Q: The nanobody covers a mostly helical surface, edged by loops, on a TrbM/KikA/MpfK family conjugal transfer protein from Paraburkholderia.

The target sequence is: MKKVIATLVIAASGFVIDTSAHASDACETIICLAGLLQGSGGGSECDSAVAEYFDIVPTRHGHPDLSAMPKQRLAFLNQCSSDVGTWKTDINNAYGQTY

The starting nanobody is: QVQLQESGGGLVQPGGSLRLSCAASGSISDKNYLGWYRQAPGKQREPVAISISEDDAFYAEPVKGRFTISRDNAQNKVYLQMNSLKPEDTAVYYCWLFDSRSGSESWGQGTQVTVSS

This is the structural model for those sequences.
């Protein structure tokens, strides 16, 4: 079951918030998406980190919830504690409602 | 764990240039993101330039157009060419390596860059 059902994964999201693997995923995601914002291809090494962010698609009544989506995506990026300047905000402003 | 050693820092006048080098103790490849961070006195460390692969790099906004990162995987080196230096570029510059396979980070000890007239 992939993160297409991100709302259900987020309902069990204690795993995501509590795991060091997800924290390291968030930091890599920020690096890769900051590159994407600037026209960098990122290469195949960024594919899964980028997918982690875009797979967060909460639904309501069977449709993407565009109000919840950027909030949950920003919460994911905030799992990275590294100092990344403005990149969390920049990424989420640009891509927070893209699915 | 890969060890990183920076060199090339120093004192330079505004408008001048410096080239930083970083030697890695182990093999680097396109499985490694490489980069440069900097920390000014009293500020938090911030990213400056990131090399995702030998052909892919991006920059923090304040240094775009002035700094160029490059890497040589065969020689286990990463470089930062810094042009048109400004006093606000004064900081300790750290080489950084991220291993995309393990998720681990490595940091150099830093090299001081001072831009002052």
């Amino acid at each position: 079951m992939k993160k297409v059902i991100a709302t259900l994964v987020i309902a069990a999201s204690g795993f995501v918030i509590d795991t060091s693997a997800h924290a390291s995923d968030a930091c890599e995601t920020i690096i890769c998406l900051a590159g994407l914002l600037q026209g960098s291809g990122g290469g195949s090494e960024c594919d899964s980190a980028v997918a982690e962010y875009f797979d967060i698609v909460p639904t309501r009544h069977g449709h993407p919830d565009l109000s919840a989506m950027p909030k949950q995506r920003l919460a994911f990026l905030n799992q990275c504690s590294s100092d990344v300047g403005t990149w969390k905000t920049d990424i989420n402003n640009a891509y927070g409602q893209t699915y | 764990q890969v060890q990183l050693q920076e060199s090339g820092g120093g004192l330079v006048q505004p408008g001048g240039s410096l080239r930083l080098s970083c030697a890695a103790s182990g093999s680097i490849s396109d499985k490694n993101y490489l980069g440069w961070y900097r920390q000014a006195p009293g500020k938090q460390r911030e990213p400056v330039a990131i090399s995702i692969s030998e052909d892919d790099a991006f920059y923090a906004e304040p240094v775009k157009g002035r700094f160029t990162i490059s890497r040589d995987n065969a020689q286990n080196k990463v470089y930062l060419q810094m042009n048109s230096l400004k006093p606000e570029d004064t900081a300790v510059y750290y080489c950084w390596l991220f291993d995309s396979r393990s998720g681990s980070e490595s940091w150099g000890q830093g090299t001081q860059v001072t831009v002052s007239s």

How do they meet?

A: All structures and binding effects here are computed, not measured. Binder F58 lies against target I31, A34, G35, Q38 and W87. Binder Y33 hydrogen-bonds to target E28, binder K31 forms a salt bridge with target E45, and binder D56 hydrogen-bonds to the target's S40 to G42 loop.

Q: What is the verdict on the nanobody mutations K31E+Y33N+D56L+E105L?

A: Strongly detrimental, by prediction. The candidate cannot be placed reliably, so its contacts are unknown. Plausibly, K31E turns attraction to target E45 into repulsion, Y33N removes a ring from target I31, and D56L forfeits hydrogen bonds to the loop.

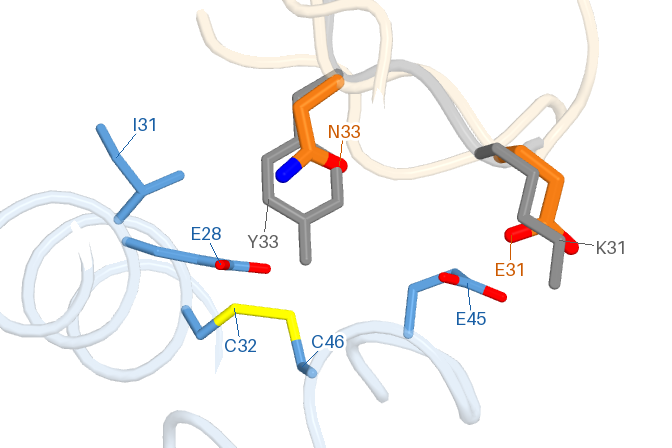
Y33N and K31E are laid onto the earlier pose, with old side chains gray, new ones orange, and target residues including E28 and E45 blue. Here and below, any dashes link polar atoms that lie close in one sampled model; the text counts only contacts that most of the models share.

Q: Is F98Y+S100R a help, a hindrance, or neither?

A: Neither, in the predictions, so the start remains the running best. In CDR3, Y98 adds a hydrogen bond to the backbone of target S24, while R100 gains a salt bridge with target E28 and contacts target E45. Binder K31 loses its bridge to E45, however, which may cancel the gains.

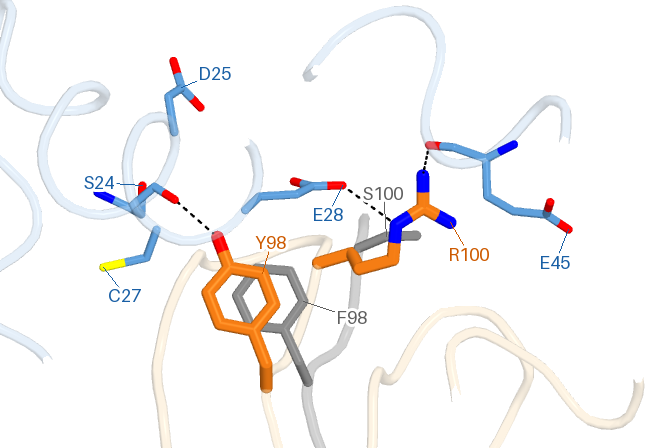
F98Y and S100R are shown with target S24, E28 and E45.

Q: Would I52Y+D56S mature affinity?

A: No, predicted affinity stays about flat, and neither mutation is kept. In CDR2, Y52 adds contacts with target I31 and C32, but S56 gives up the loop hydrogen bonds, and binder Y59 loses its backbone bond to target Q38. It looks like an even trade.

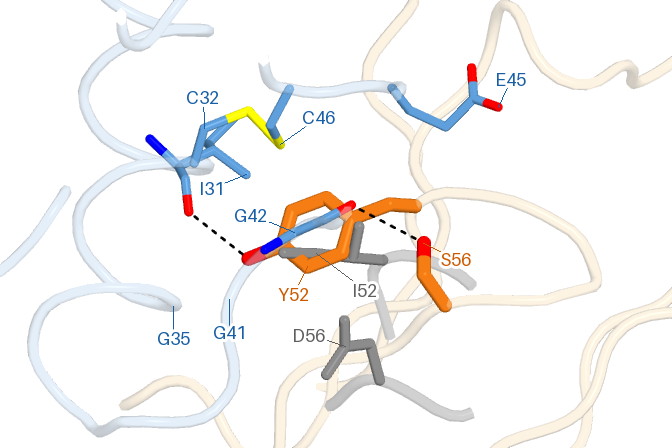
I52Y and D56S are shown with target I31, C32, G41 and G42.

Q: What about Y33R+I50W+D56N+S100A?

A: It is predicted to be detrimental, and no dependable pose emerges. Arginine replaces the CDR1 ring lying on target E28, I31 and C32, while tryptophan may be too large where binder I50 grazes target I31 and W87. No single mutation can be blamed.

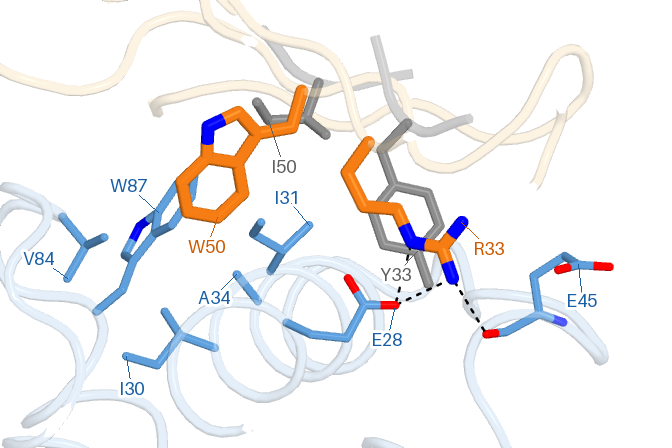
Y33R and I50W are shown with target E28, I31 and W87.

Q: Does Y33L+F58Y help or hinder?

A: It greatly hinders modelled binding, and the pose is uncertain. Leucine cannot make tyrosine's hydrogen bonds to target E28 and E45. F58Y also brings a hydroxyl to the largely nonpolar patch around target I31 and W87, where burying it could be costly.

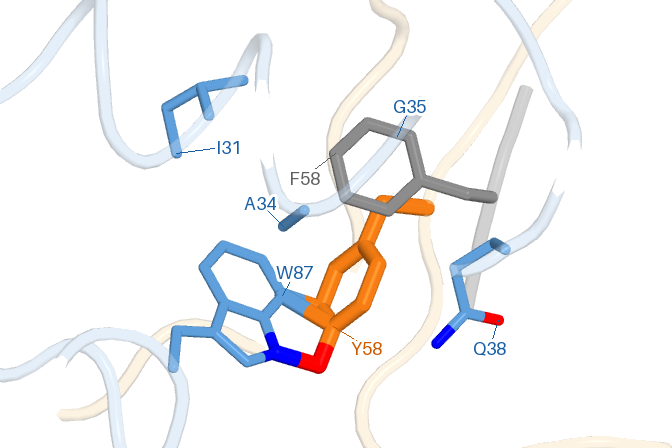
F58Y is shown with target I31, A34, G35, Q38 and W87.

Q: Would D55S+D56S+F58I+F98Y count as affinity-maturing?

A: Yes, predicted affinity improves, and this candidate becomes the running best with all four mutations. Binder I58 covers the same patch as phenylalanine, while I50 now rests on target I31. Binder S56 bonds to the backbone of target S40 and G41, and the backbone of binder A57 gains a bond to S40. Smaller side chains may let CDR2 settle better, although I52 loses target C46. Binder position 55 still makes no lasting contact, and 98 stays against target E28.

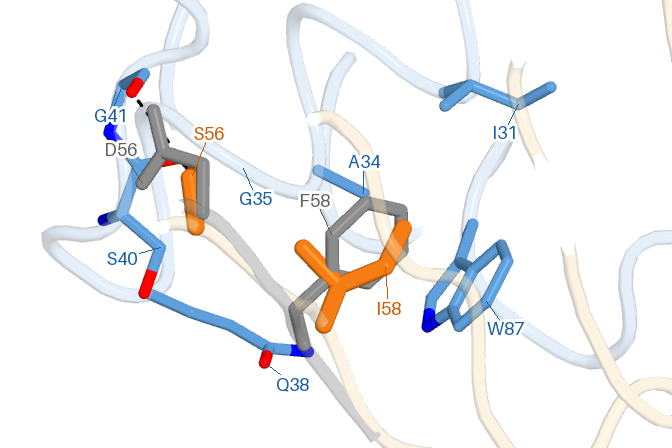
F58I and D56S are shown near target I31, S40, G41 and W87, with the old binder laid onto the new pose.

Q: Your verdict on I50V+R101V?

A: Detrimental, as computed against the new running best. The shorter V50 keeps target W87 but loses target I31. Binder position 101 makes no stable contact either way, so the lost hydrophobic contact is the likelier cause.

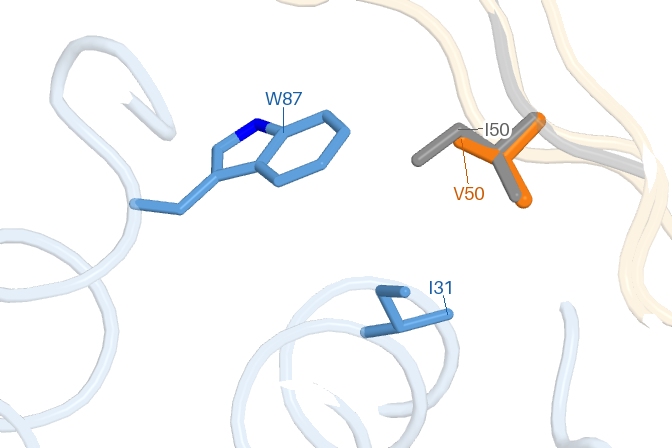
I50V is shown with target I31 and W87.

Q: Is Y98F+G103S a help or a hindrance?

A: A predicted hindrance. Binder F98 keeps target E28 and adds S24, while S103 gains hydrogen bonds to target S24 and D25, where glycine has no steady partner. These added contacts do not explain the decline.

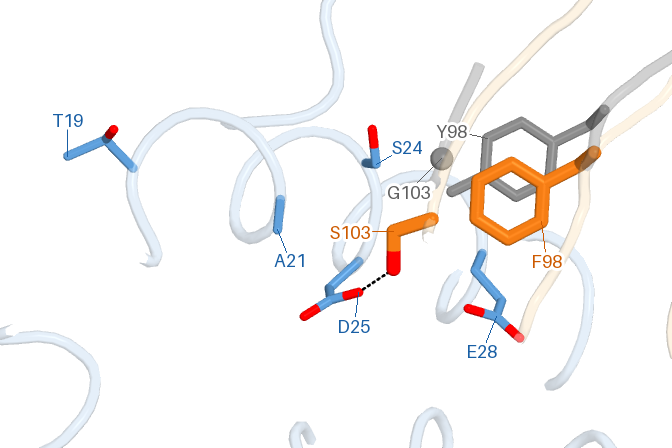
Y98F and G103S are shown with target S24, D25 and E28.

Q: Does Y33D+Y98F+S100L+S102G mature affinity?

A: No, it erodes predicted affinity. Binder D33 puts a negative charge beside target E28, where tyrosine offers a hydrogen bond, so repulsion is a reasonable suspect. Binder F98 also shifts from E28 to target S24, while L100 moves against E28.

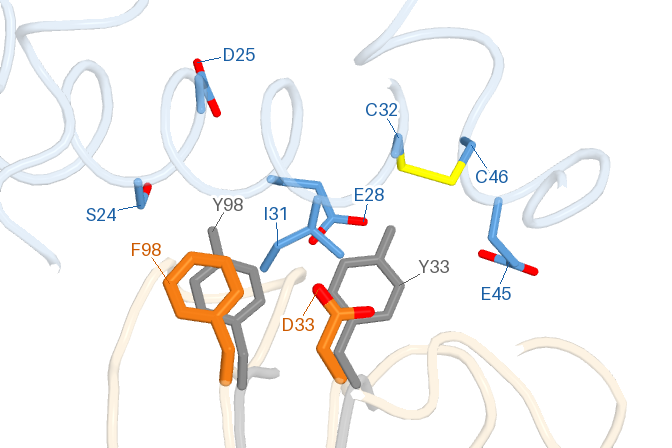
Y33D and Y98F are shown with target S24, E28 and I31.

Q: And the verdict on Y59K+Y98V?

A: Highly detrimental in the predictions, with no trustworthy pose. Valine may be too short to replace the ring lying on target E28. Binder Y59 bonds to target Q38 through its backbone, which lysine also has, so any harm there may be indirect.

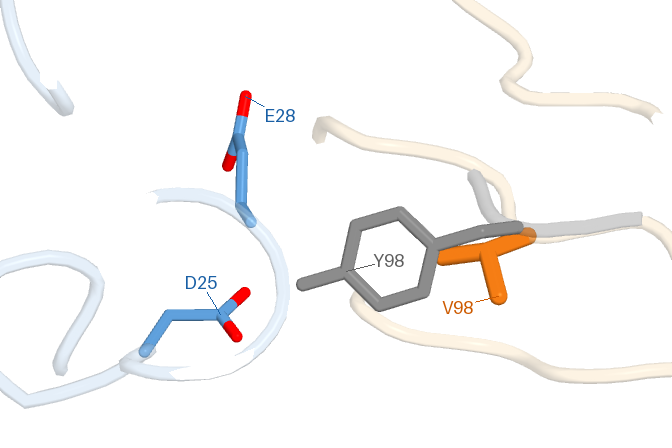
Y98V is laid onto the earlier pose beside target D25 and E28.

Q: Does I58F+E105G help, hinder, or do neither?

A: It hinders predicted binding. With phenylalanine back, binder positions 58 and 50 both lose target I31, and S56 loses its bond to target S40. Glycine also removes the hydrogen bond from binder E105 to target S82, so either mutation could be responsible.

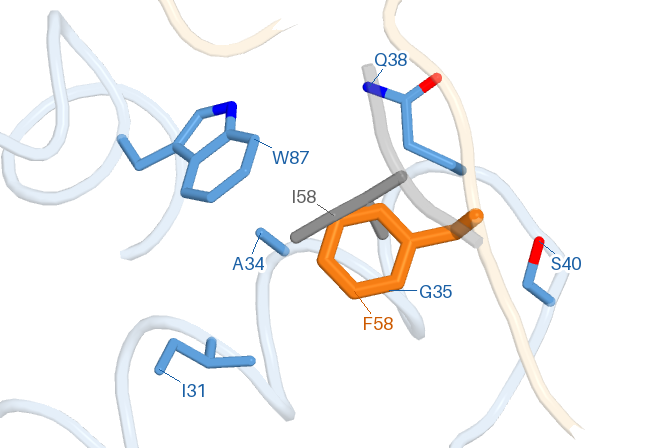
I58F is shown with target I31, Q38, S40 and W87.

Q: Would I50F+S100D improve affinity?

A: No, computed affinity falls sharply, and the candidate has no reliable placement. Phenylalanine may crowd the space that binder I50 fills against target I31 and W87. Aspartate, replacing a serine that only brushes target E28 and E45, probably repels both.

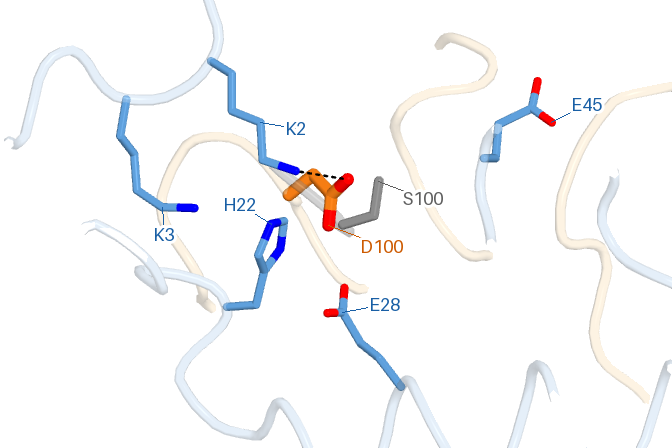
S100D is shown with target residues including E28 and E45.

Q: How do you judge K31F+S100N?

A: Detrimental to expected binding. Binder K31's salt bridge with target E45 disappears, and phenylalanine finds no lasting contact in its place. Binder N100 only skims target E28 and E45, as serine does, which points to the lost charge pair.

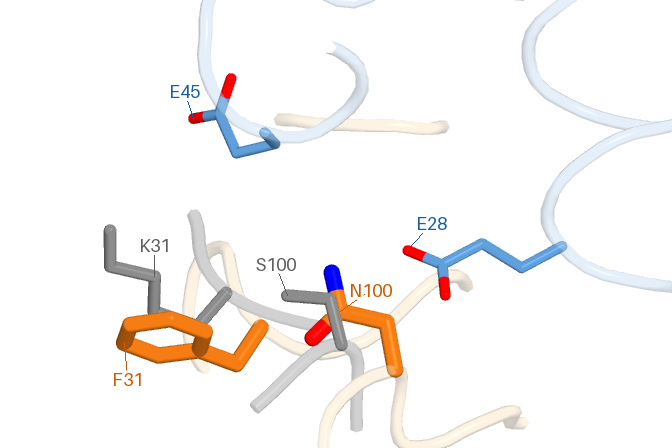
K31F and S100N are shown with target E28 and E45.

Q: Is I52A+Y59R+R101T+E105I a help or a hindrance?

A: A major hindrance, by prediction, and the new contacts cannot be read with confidence. Alanine trims a side chain that rests on target I31 and G42, and isoleucine cannot reproduce binder E105's bond to target S82. Both may matter, as may the other two mutations.

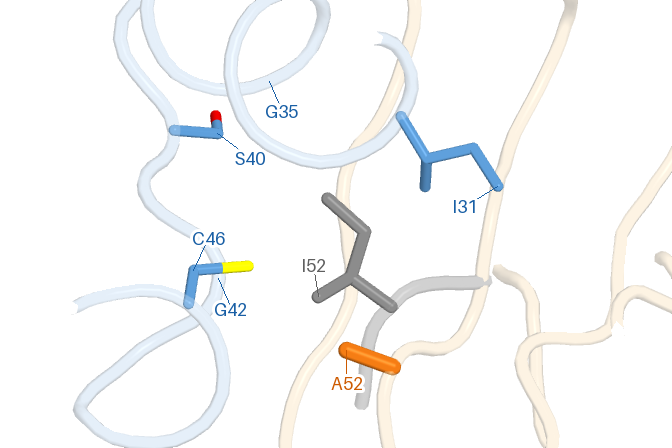
I52A is shown with target I31 and G42.

Q: Would Y33F+S53T be an affinity-maturing change?

A: Yes, modelled affinity rises, and both mutations enter the running best. Binder F33 loses the hydrogen bond to target E28 but still lies on E28 and I31, so the hydroxyl appears dispensable here. Binder T53 reaches target G42 and E45, where serine has no steady contact, and binder D30 also meets E45. That added packing may account for the gain.

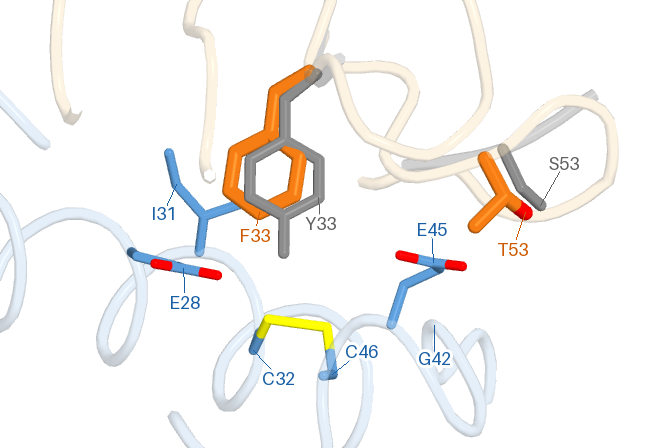
Y33F and S53T are shown with target E28, I31, G42 and E45.

Q: What is your verdict on S29T+S100R?

A: Strongly beneficial, as predicted, making this the running best. Where serine hardly reaches target E28, binder R100 forms salt bridges with both E28 and E45 and bonds to the E45 backbone. Binder position 29 has no stable contact before or after, so arginine probably drives the gain.

S100R is also part of the earlier neutral candidate, but there it bridges only to E28, and binder K31 loses E45. Here K31 keeps its bridge, suggesting that arginine's value depends on its neighbours.

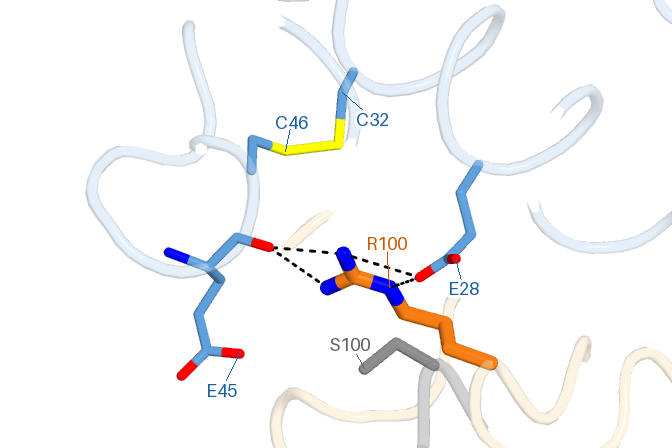
S100R is shown with target E28, C32, E45 and C46.

Q: Does F33M+R100N help or hinder?

A: It severely hinders predicted binding. Binder M33 touches target E28 and I31 as phenylalanine does, but the short, neutral N100 loses both salt bridges and the backbone bond. That loss is the likelier cause, though removing the ring may contribute.

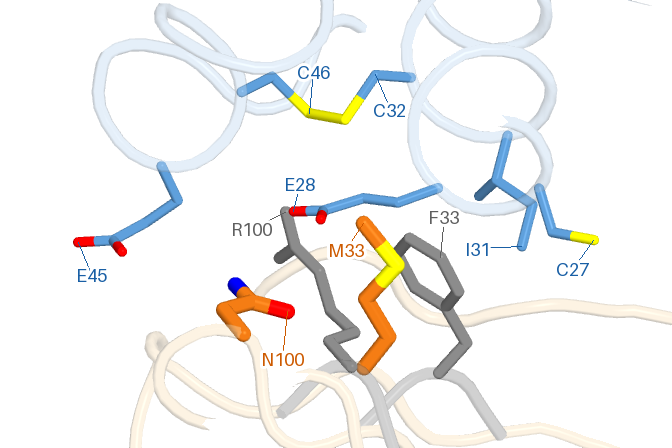
F33M and R100N are shown with target E28, I31 and E45.

Q: Which design is best overall?

A: The one carrying S29T+Y33F+S53T+D55S+D56S+F58I+F98Y+S100R. It is predicted to bind far better than the start, with a confidently modelled interface.

Its sequence is: QVQLQESGGGLVQPGGSLRLSCAASGSITDKNFLGWYRQAPGKQREPVAISITESSAIYAEPVKGRFTISRDNAQNKVYLQMNSLKPEDTAVYYCWLYDRRSGSESWGQGTQVTVSS

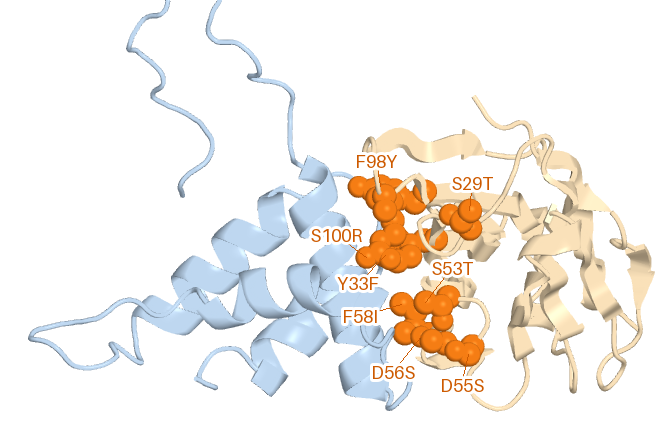
The final complex has the target in pale blue and the binder in pale orange, with side chains that differ from the start as orange spheres.

Q: What does this target want from a binder?

A: The predictions favor positive charge facing target E28 and E45, supplied by binder K31 and R100 together, with an aromatic ring at 33 and threonine at 53 alongside. Around target I31 and W87, they favor medium-sized hydrophobic side chains, namely isoleucine at binder 50, 52 and 58. A small polar serine at binder 56 suits the backbone of target S40 and G41. The favored design also keeps tyrosine at 98 and the E105 hydrogen bond to target S82.

Because the mutations come in groups, these preferences are inferences. The predictions argue against acidic residues at binder 31, 33 or 100, against shrinking I50 or making it aromatic, and against cutting back I52 or Y98. They favor new contacts that leave the salt bridges and the packing on target I31 in place.